The target is the RNA-binding protein Hfq from Lihuaxuella thermophila.

Target sequence: MKNLQSIFLNQLRTRRTLVTIYLMNGFQFRGVIVGFDTFTLTVQITGGKQQLIYKHAISTIIPAEPVSMGQEPGEG

Starting antibody Fv, numbered sequentially along each chain: VH: QVQLQESGPGLVKPSETLSLTCTVSGYSIISASEWNWIRQPFGKGLEWMGYIFNSYYIRFNPSLKNRVTISRDTSKNQFSLKLSSVTAADTAVYYCARQNASFRMDYWGQGTTVTVSS VL: DIQMTQSPSSLSASVGDRVTITCRASQDILPAVNWYQQKPGKAPKLLIYYAKRLQSGVPSRFSGSGSGTDYTFTISSLQPEDIATYFCQQTLGVVTTFGGGTKLEIK

The two are predicted to dock like this:
């Protein structure tokens, strides 16, 4: 089952697109998404450090470059 | 086309509050952009002062020691800067600028000179 | 804060020369670097973003490269209208910082 969130996040991860992540608590930071699953993102930030963020804590993700939201090719 | 224009008094007395407004035309300030203030003393480099994204996401340069307030008036498509307790060191050209969602300041106002003079 | 060390601070070159300006970040900035041109009495103008992307309407003689902490801005063939001061900017940190600038003059 494909959805817009998975397409969006996978494009950001594979292209290593810089993002601004705005959190529900008013904090924000910038980094590169290096992995994600159903509930979390792993983001590489400055200094080679990584941070795991729970998706429910995220308000908005804004990429530095446009994301292709086209339909994925079928595997089947 | 997107245009930004600074306005406000060009002369401010020491210890008073510097107040500037940036009027945005051709683009809504409620769109996903960071609305910045940057200053430049004559012959010197650029200093980022802060931005407003919306009423929850406002950030300031900590070097300005809580003297900065940035706000917006969405009905007028404007955002504003207040810098309290000014000294001669605050004399500079002040720019407003849009940093778009792609982390680039692609539109700048023409700049307004503010002189702090006793 | 992430410091940006820009060099050289000034540069003279002839029309047609290749010009190179560098910025070094105090830590890895995940190519979150922009380059701006500022002519006297004018606001800065964005030329390059995300280290190597050319802003719309900017001539192709301008380019950027680099990764990690070391970034380079290049003018492949200097033109008379390129007289300006050039600044780098890091945008990874919430506190964005600019390099000290490079004043470019033509001999």
């Amino acid at each position: 089952m494909k959805n817009l969130q998975s397409i969006f996040l996978n494009q950001l991860r594979t292209r290593r697109t810089l993002v601004t992540i705005y959190l529900m608590n008013g904090f924000q930071f910038r980094g590169v998404i290096v992995g994600f699953d159903t509930f979390t993102l792993t983001v590489q930030i400055t200094g080679g450090k990584q941070q795991l963020i729970y998706k429910h804590a995220i308000s908005t993700i804004i990429p530095a470059e446009p994301v292709s939201m086209g339909q994925e090719p079928g595997e089947g | 086309q997107v245009q930004l224009q600074e306005s406000g008094p060009g002369l401010v007395k020491p210890s008073e509050t510097l107040s500037l407004t940036c009027t945005v035309s051709g683009y809504s300030i409620i769109s996903a952009s960071e609305w910045n203030w940057i200053r430049q003393p004559f012959g010197k480099g650029l200093e980022w002062m802060g931005y407003i994204f919306n009423s929850y996401y406002i950030r300031f340069n900590p070097s300005l020691k809580n003297r900065v307030t940035i706000s917006r008036d969405t009905s007028k498509n404007q955002f504003s800067l207040k810098l309290s307790s000014v000294t001669a060191a605050d004399t500079a050209v002040y720019y407003c600028a849009r940093q778009n969602a792609s982390f680039r300041m692609d539109y700048w106002g023409q700049g307004t000179t503010v002189t702090v003079s006793s | 804060d992430i410091q940006m060390t820009q060099s050289p601070s000034s540069l003279s070159a002839s029309v047609g020369d290749r010009v190179t300006i560098t910025c070094r970040a105090s830590q890895d900035i995940l190519p979150a670097v922009n380059w701006y041109q500022q002519k006297p009495g004018k606001a800065p103008k964005l030329l390059i973003y995300y280290a190597k992307r050319l802003q719309s309407g900017v001539p192709s003689r301008f380019s950027g490269s680099g990764s990690g902490t070391d970034y380079t801005f290049t003018i492949s063939s200097l033109q008379p209208e390129d007289i300006a001061t050039y600044f780098c900017q890091q945008t990874l940190g919430v506190v964005t910082t600019f390099g000290g600038g490079t004043k470019l003059e033509i001999k």

All structures and binding effects described here are inferred by computation, not observed in experiments.

## Mutant 1

Light-chain Q27 in CDR-L1 packs against and hydrogen-bonds to target T46. What does Q27S do?

The predicted effect is neutral, so the starting design remains the template. Serine loses the packing but keeps a hydrogen bond, suggesting that glutamine's length adds little.

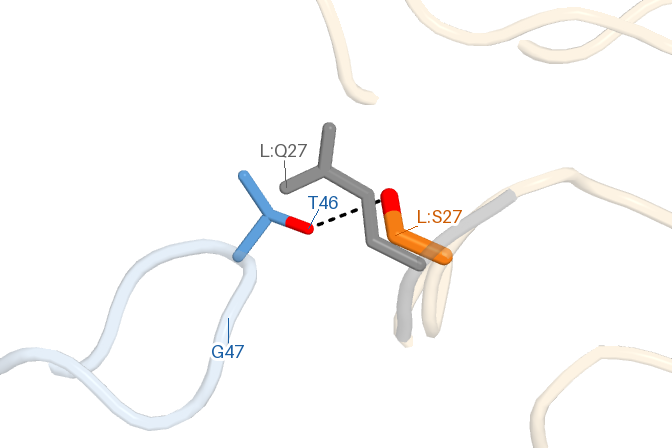
Light-chain Q27S near target T46 and G47, with the old side chain gray, the new one orange and target residues blue. Each close-up shows one of several predicted models, with close polar atoms joined by dashes; the text goes by what most predictions agree on, which may be fewer bonds.

## Mutant 2

Heavy-chain F103 in CDR-H3 rests on target L18, V19, T20 and A64. How does F103L fare?

Its predicted effect is positive, and it becomes the template. Leucine packs against target L18 and R30, while heavy-chain Y56 gains contacts with target M24, N25 and G26. Although backbone hydrogen bonds to target A64 and R16 disappear, the smaller side chain may let the antibody settle better.

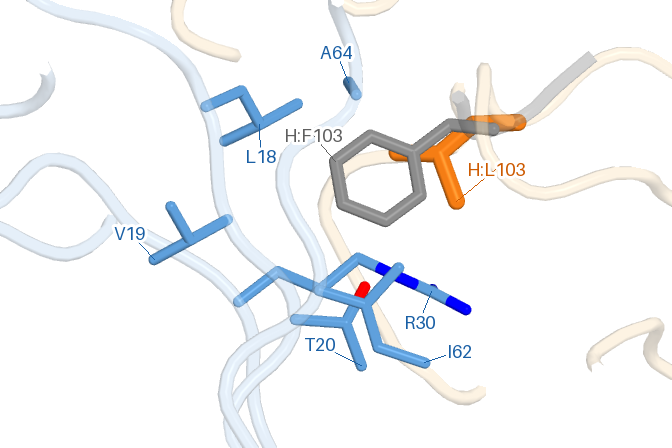
Heavy-chain F103L among target L18, T20, R30 and A64.

## Mutant 3

Heavy-chain Y57 in CDR-H2 lies against target Y22 and G26 and hydrogen-bonds to the L23 backbone. What follows from Y57R?

The predicted effect is negative, and the template stays. No reliable pose emerges, so it is only a guess that this template depends on the ring's packing.

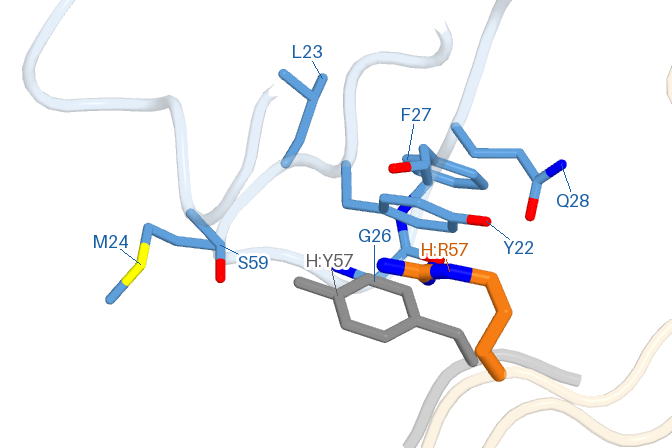
Heavy-chain Y57R near target Y22, L23 and G26.

## Mutant 4

Heavy-chain Y51 hydrogen-bonds to target Q28. The light-chain D28 backbone bonds to target T46, and light-chain L30 grazes target L18, G31, V32 and Q44. What about heavy-chain Y51F + light-chain D28E + L30N?

Here the predicted effect is strongly negative, and the binding position is uncertain. Losing a hydroxyl or putting a polar group beside hydrophobic residues could contribute, but neither is tested alone.

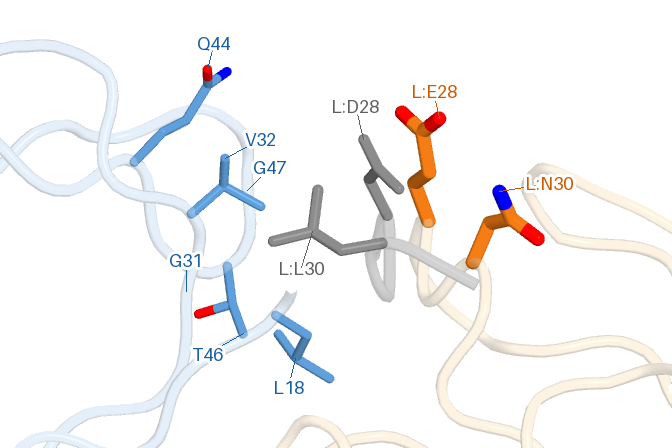
Light-chain L30N and D28E near target L18, V32, Q44 and T46.

## Mutant 5

Heavy-chain E34 in CDR-H1 hydrogen-bonds to target Y22 and forms a salt bridge with R30, while heavy-chain S55 has no lasting contact. How does E34Y + S55N compare?

A strongly negative effect is predicted. The mutant cannot be placed reliably, though tyrosine would necessarily give up the salt bridge.

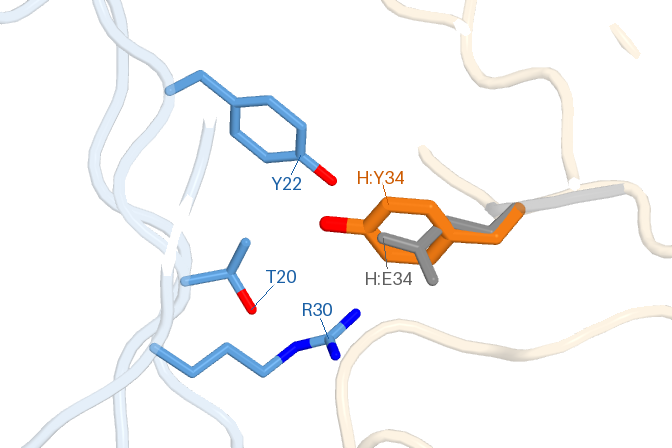
Heavy-chain E34Y laid onto the template's pose, near target T20, Y22 and R30.

## Mutant 6

Heavy-chain E34 bonds to target Y22 and R30, and heavy-chain S102 in CDR-H3 brushes target A64. What is expected of E34Y + S102T?

The predicted effect is again strongly negative, with no dependable pose. The shared E34Y may fit this template poorly, though it is never isolated.

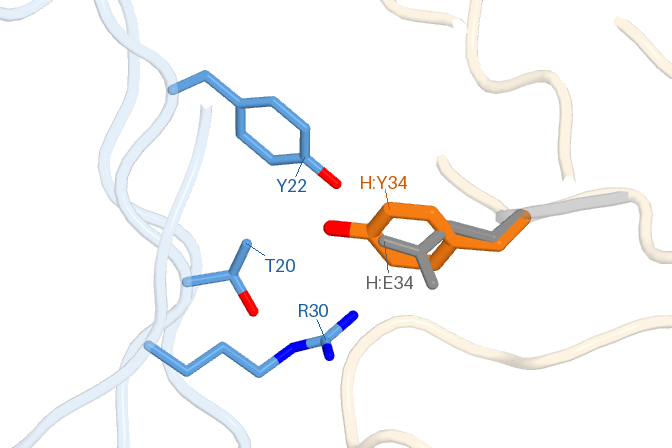
Heavy-chain E34Y superimposed on the template's pose, beside target T20, Y22 and R30.

## Mutant 7

Near the E34 site, heavy-chain A32 skims target I62, and heavy-chain A101 skims target I62, P63 and A64. What does heavy-chain A32G + E34Y + A101L do?

Its predicted effect is negative. G32 makes no stable contact, Y34 bonds to target Y22 without the salt bridge, and L101 packs on target I62. Heavy-chain F53 loses target Y22 and I62, perhaps displaced by the added bulk.

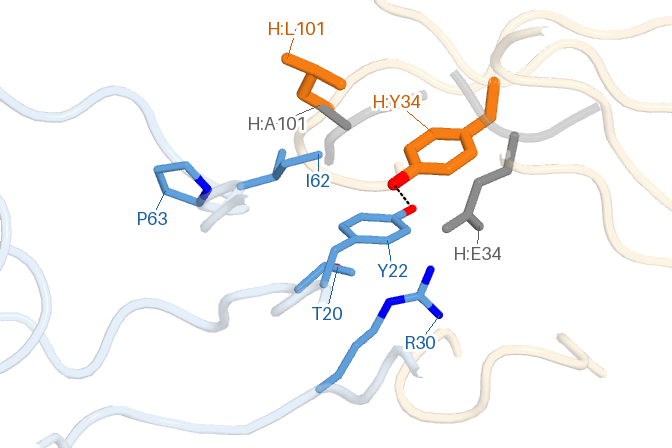
Heavy-chain E34Y and A101L near target Y22, R30 and I62.

## Mutant 8

Heavy-chain Y57 contacts target Y22, L23 and G26, heavy-chain Q99 grazes target R30, and light-chain Y50 in CDR-L2 packs on target L18. How does heavy-chain Y57N + Q99I + light-chain Y50K fare?

The predicted effect comes out negative. N57 keeps tyrosine's partners, I99 has no steady partner, and K50 trades L18 packing for a salt bridge with target E65. Heavy-chain Y56 also loses contacts, so the lost packing may outweigh the new charge pair.

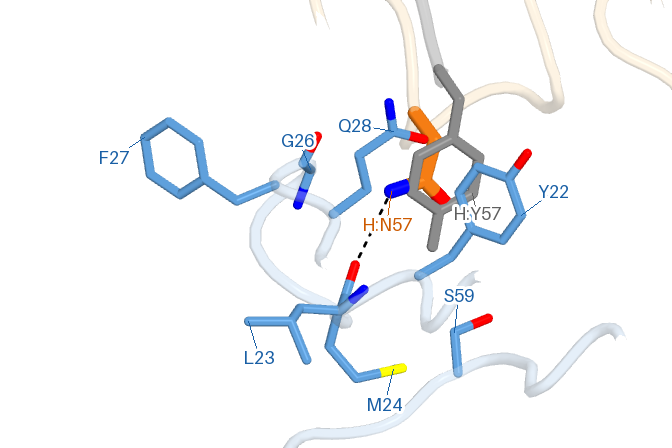
Heavy-chain Y57N beside target Y22, L23 and G26.

## Mutant 9

Light-chain L30 lightly touches target L18, G31, V32 and Q44. In CDR-L3, L92 packs on target R30 and T46, and V94 on target Q28. What follows from light-chain L30Y + L92A + V94L?

A positive effect is predicted, and all three replacements enter the template. Y30 covers target L18, V32 and T46, the A92 backbone bonds to T46, and L94 spans target Q28 and R30. Shrinking position 92 plausibly leaves room for the ring at 30.

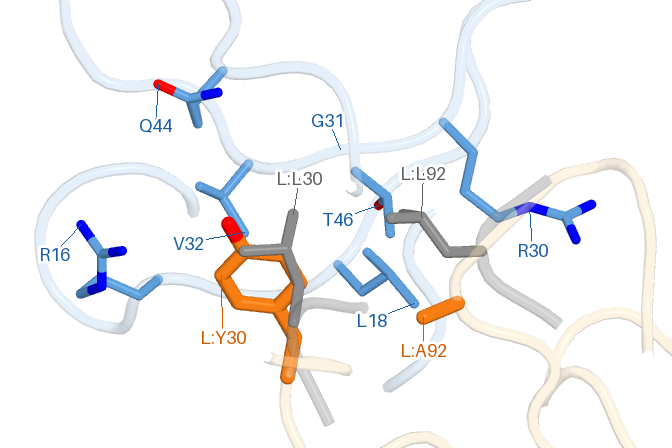
Light-chain L30Y and L92A near target L18, R30, V32 and T46.

## Mutant 10

Light-chain A92 hydrogen-bonds to target T46 through its backbone. What does A92N change?

The predicted effect is negative. Asparagine bonds to and packs against T46, but light-chain Q27 loses its bond to the target G47 backbone. A larger side chain may crowd this loop despite adding contacts.

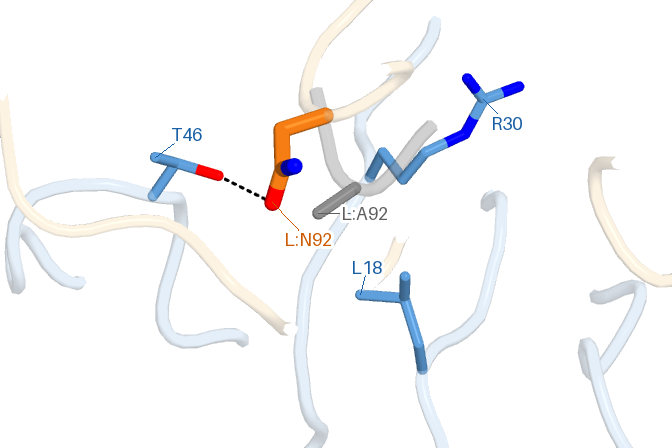
Light-chain A92N beside target L18, R30 and T46.

## Mutant 11

Heavy-chain Y51 bonds to target Q28, heavy-chain Y56 now only brushes target M24 and G26, and light-chain A92 bonds to target T46. What about heavy-chain Y51F + Y56F + light-chain A92I?

Together they have a negative predicted effect. F56 packs on target M24, N25 and G26, and I92 on target L18, R30 and T46. However, F51 cannot hydrogen-bond to Q28, and the bond to target G47 vanishes again, consistent with crowding at 92.

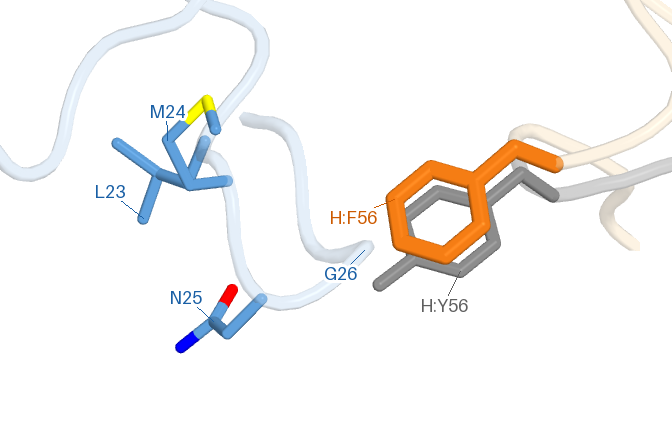
Heavy-chain Y56F near target M24, N25 and G26.

## Mutant 12

Heavy-chain E34 forms a salt bridge with target R30, and heavy-chain Y57 contacts target Y22, L23, G26 and Q28. How does E34Y + Y57R compare?

For this pair, the predicted effect is negative. Both new residues pack on target Y22, with Y34 also bonding to it and R57 reaching target G26. These contacts apparently fail to offset losing the salt bridge, the L23 bond and nearby packing.

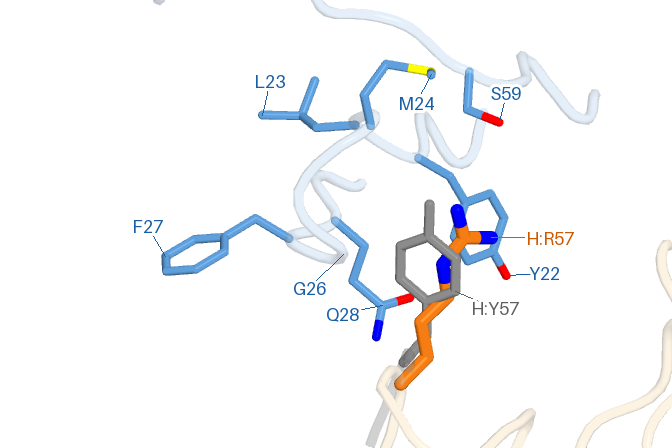
Heavy-chain Y57R beside target Y22, G26 and Q28.

## Mutant 13

Heavy-chain Y57 contacts target Y22, L23, G26 and Q28. Light-chain Q27 bonds to the target G47 backbone, and the light-chain G93 backbone to target R30. What does heavy-chain Y57F + light-chain Q27V + G93Y do?

The predicted effect is neutral, leaving the template unchanged. F57 keeps packing but drops the L23 bond, and V27 loses contact. Y93 retains the R30 bond, packs on target T46 and G47, and bonds to G47, possibly compensating.

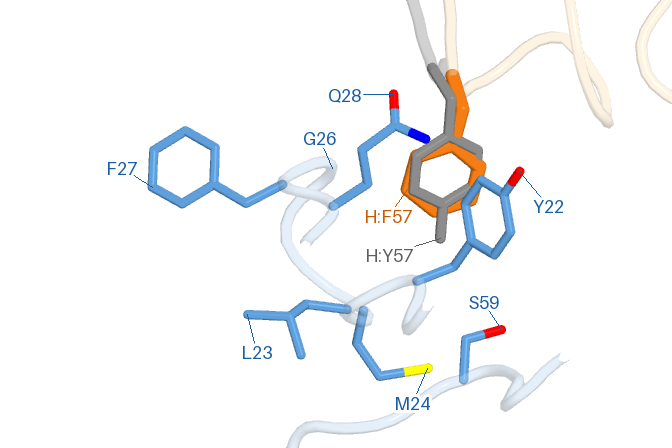
Heavy-chain Y57F near target Y22, G26 and F27.

## Mutant 14

Heavy-chain N54 in CDR-H2 has no persistent target contact. What follows from N54F?

A neutral effect is predicted, and the template stays. Phenylalanine finds no partner either, which probably explains the tolerance.

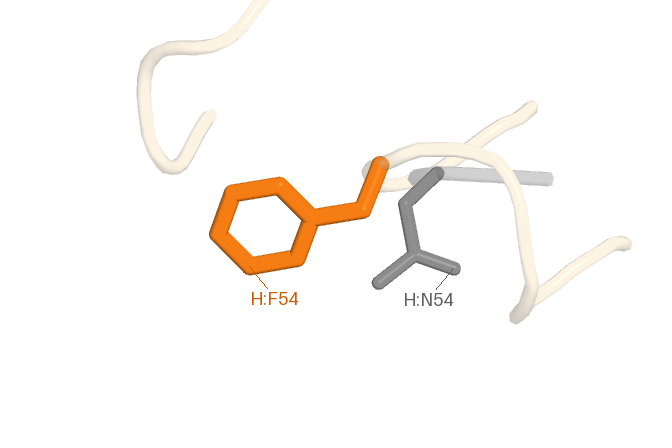
Heavy-chain N54F, with no target residue close enough to draw.

## Mutant 15

Heavy-chain F53 in CDR-H2 packs against target Y22. How does F53Y fare?

Its predicted effect is neutral, so it is not carried forward. The ring still packs on Y22, and the hydroxyl appears to add nothing.

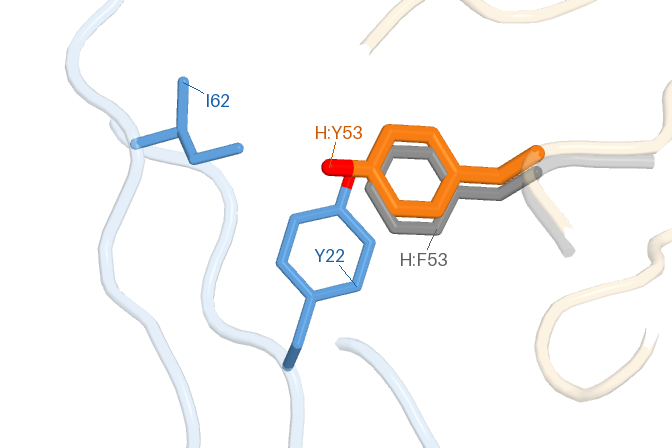
Heavy-chain F53Y near target Y22 and I62.

## Mutant 16

Heavy-chain Y57 contacts target Y22, L23, G26 and Q28. Light-chain P31 in CDR-L1 has no steady partner, and light-chain R53 in CDR-L2 forms a salt bridge with target E65. What about heavy-chain Y57R + light-chain P31R + R53Y?

The predicted effect is positive, making this the template. R57 packs on target G26 and F27. R31 takes over the E65 salt bridge and bonds to the target R15 and R16 backbones, while Y53 packs on and bonds to E65. Given Y57R's earlier results, the light-chain pair is the likelier source of the gain, though this is unproven.

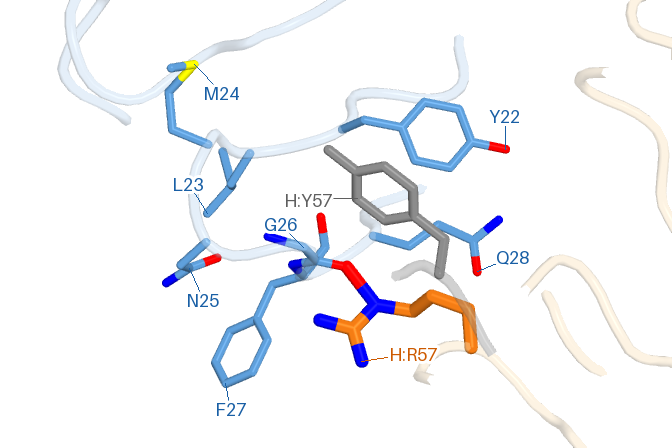
Heavy-chain Y57R near target Y22, G26 and F27.

## Mutant 17

Heavy-chain E34 now bonds to target Q28 and forms a salt bridge with R30, while heavy-chain S102 brushes target A64. What does E34Y + S102T do on this template?

This time the predicted effect is positive, and both replacements are kept. Y34 hydrogen-bonds to target Y22, Q28 and R30, and T102 packs on A64. The same pair fares very differently in mutant 6, suggesting that the intervening replacements create a pose that suits it.

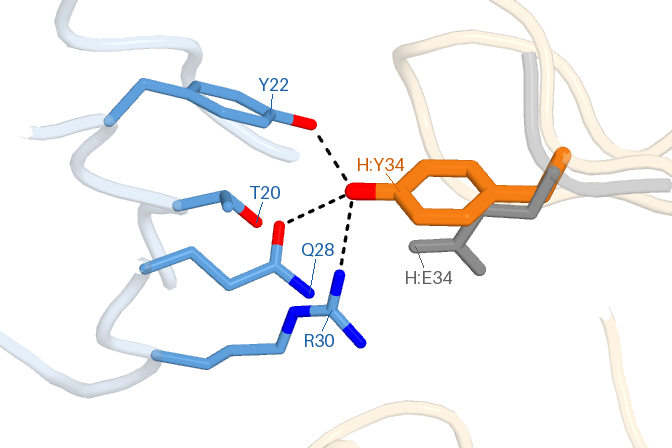
Heavy-chain E34Y among target Y22, Q28 and R30.

## Mutant 18

Heavy-chain L103 packs on target R30, light-chain K52 has no stable contact, and light-chain Y53 bonds to target E65 and rests on E65 and P66. How does heavy-chain L103Y + light-chain K52P + Y53N compare?

The predicted effect is strongly negative. Y103 contacts target L18, T20, R30, I62, P63 and A64, but heavy-chain Y34 loses its bonds to target Q28 and R30. P52 remains out of contact, and N53 only grazes E65. Crowding at 103, lost packing at 53 or a proline-strained loop could each contribute.

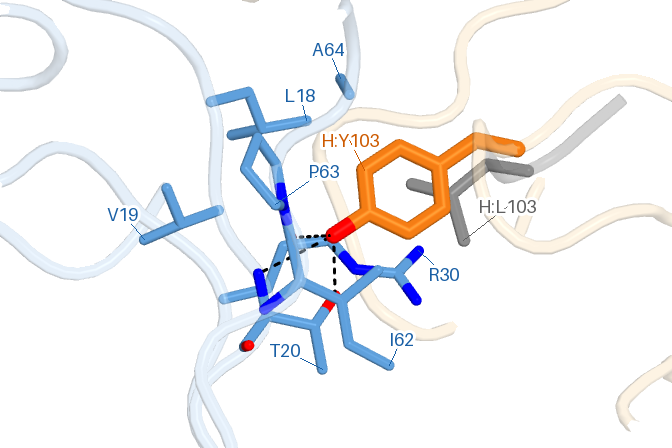
Heavy-chain L103Y among target T20, R30, I62 and A64.

## The final design

Mutant 17 is the best overall, with a confidently modelled interface and a strongly positive predicted effect relative to the start. It carries heavy-chain E34Y + Y57R + S102T + F103L and light-chain L30Y + P31R + R53Y + L92A + V94L.

Final sequence: VH: QVQLQESGPGLVKPSETLSLTCTVSGYSIISASYWNWIRQPFGKGLEWMGYIFNSYRIRFNPSLKNRVTISRDTSKNQFSLKLSSVTAADTAVYYCARQNATLRMDYWGQGTTVTVSS VL: DIQMTQSPSSLSASVGDRVTITCRASQDIYRAVNWYQQKPGKAPKLLIYYAKYLQSGVPSRFSGSGSGTDYTFTISSLQPEDIATYFCQQTAGLVTTFGGGTKLEIK

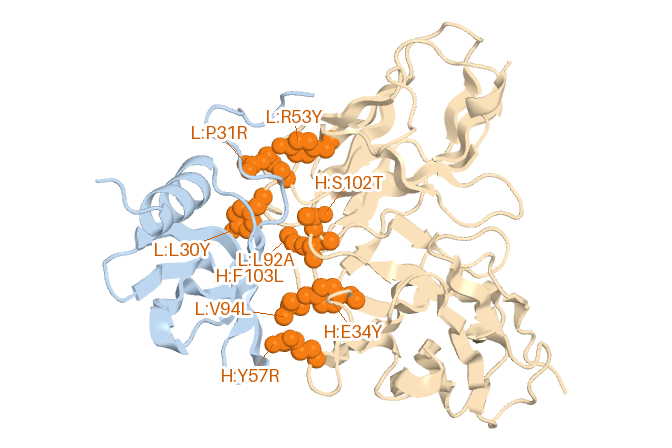
The final complex, with the target pale blue, the binder pale orange and side chains that differ from the start as orange spheres.

## What Hfq wants from a binder

The predictions favor engaging the strand residues Y22, Q28 and R30 of the target with a hydrogen-bonding side chain at heavy-chain 34, a ring at heavy-chain 53, and leucines at heavy-chain 103 and light-chain 94. Tyrosine at 34 is favored only on the later template, and heavy-chain R57, beside target G26, only with other replacements.

Around target L18, V32 and T46, they favor tyrosines at light-chain 30 and 50 and a small alanine at light-chain 92. At target E65, they favor light-chain R31 for charge pairing and Y53 for packing, with heavy-chain T102 against neighboring A64. Most of these preferences come from combined replacements.

The predictions argue against enlarging light-chain 92, placing a ring at heavy-chain 103 and, less certainly, removing the heavy-chain Y51 hydroxyl. Extra contacts at one position appear to help little when they cost neighboring residues theirs.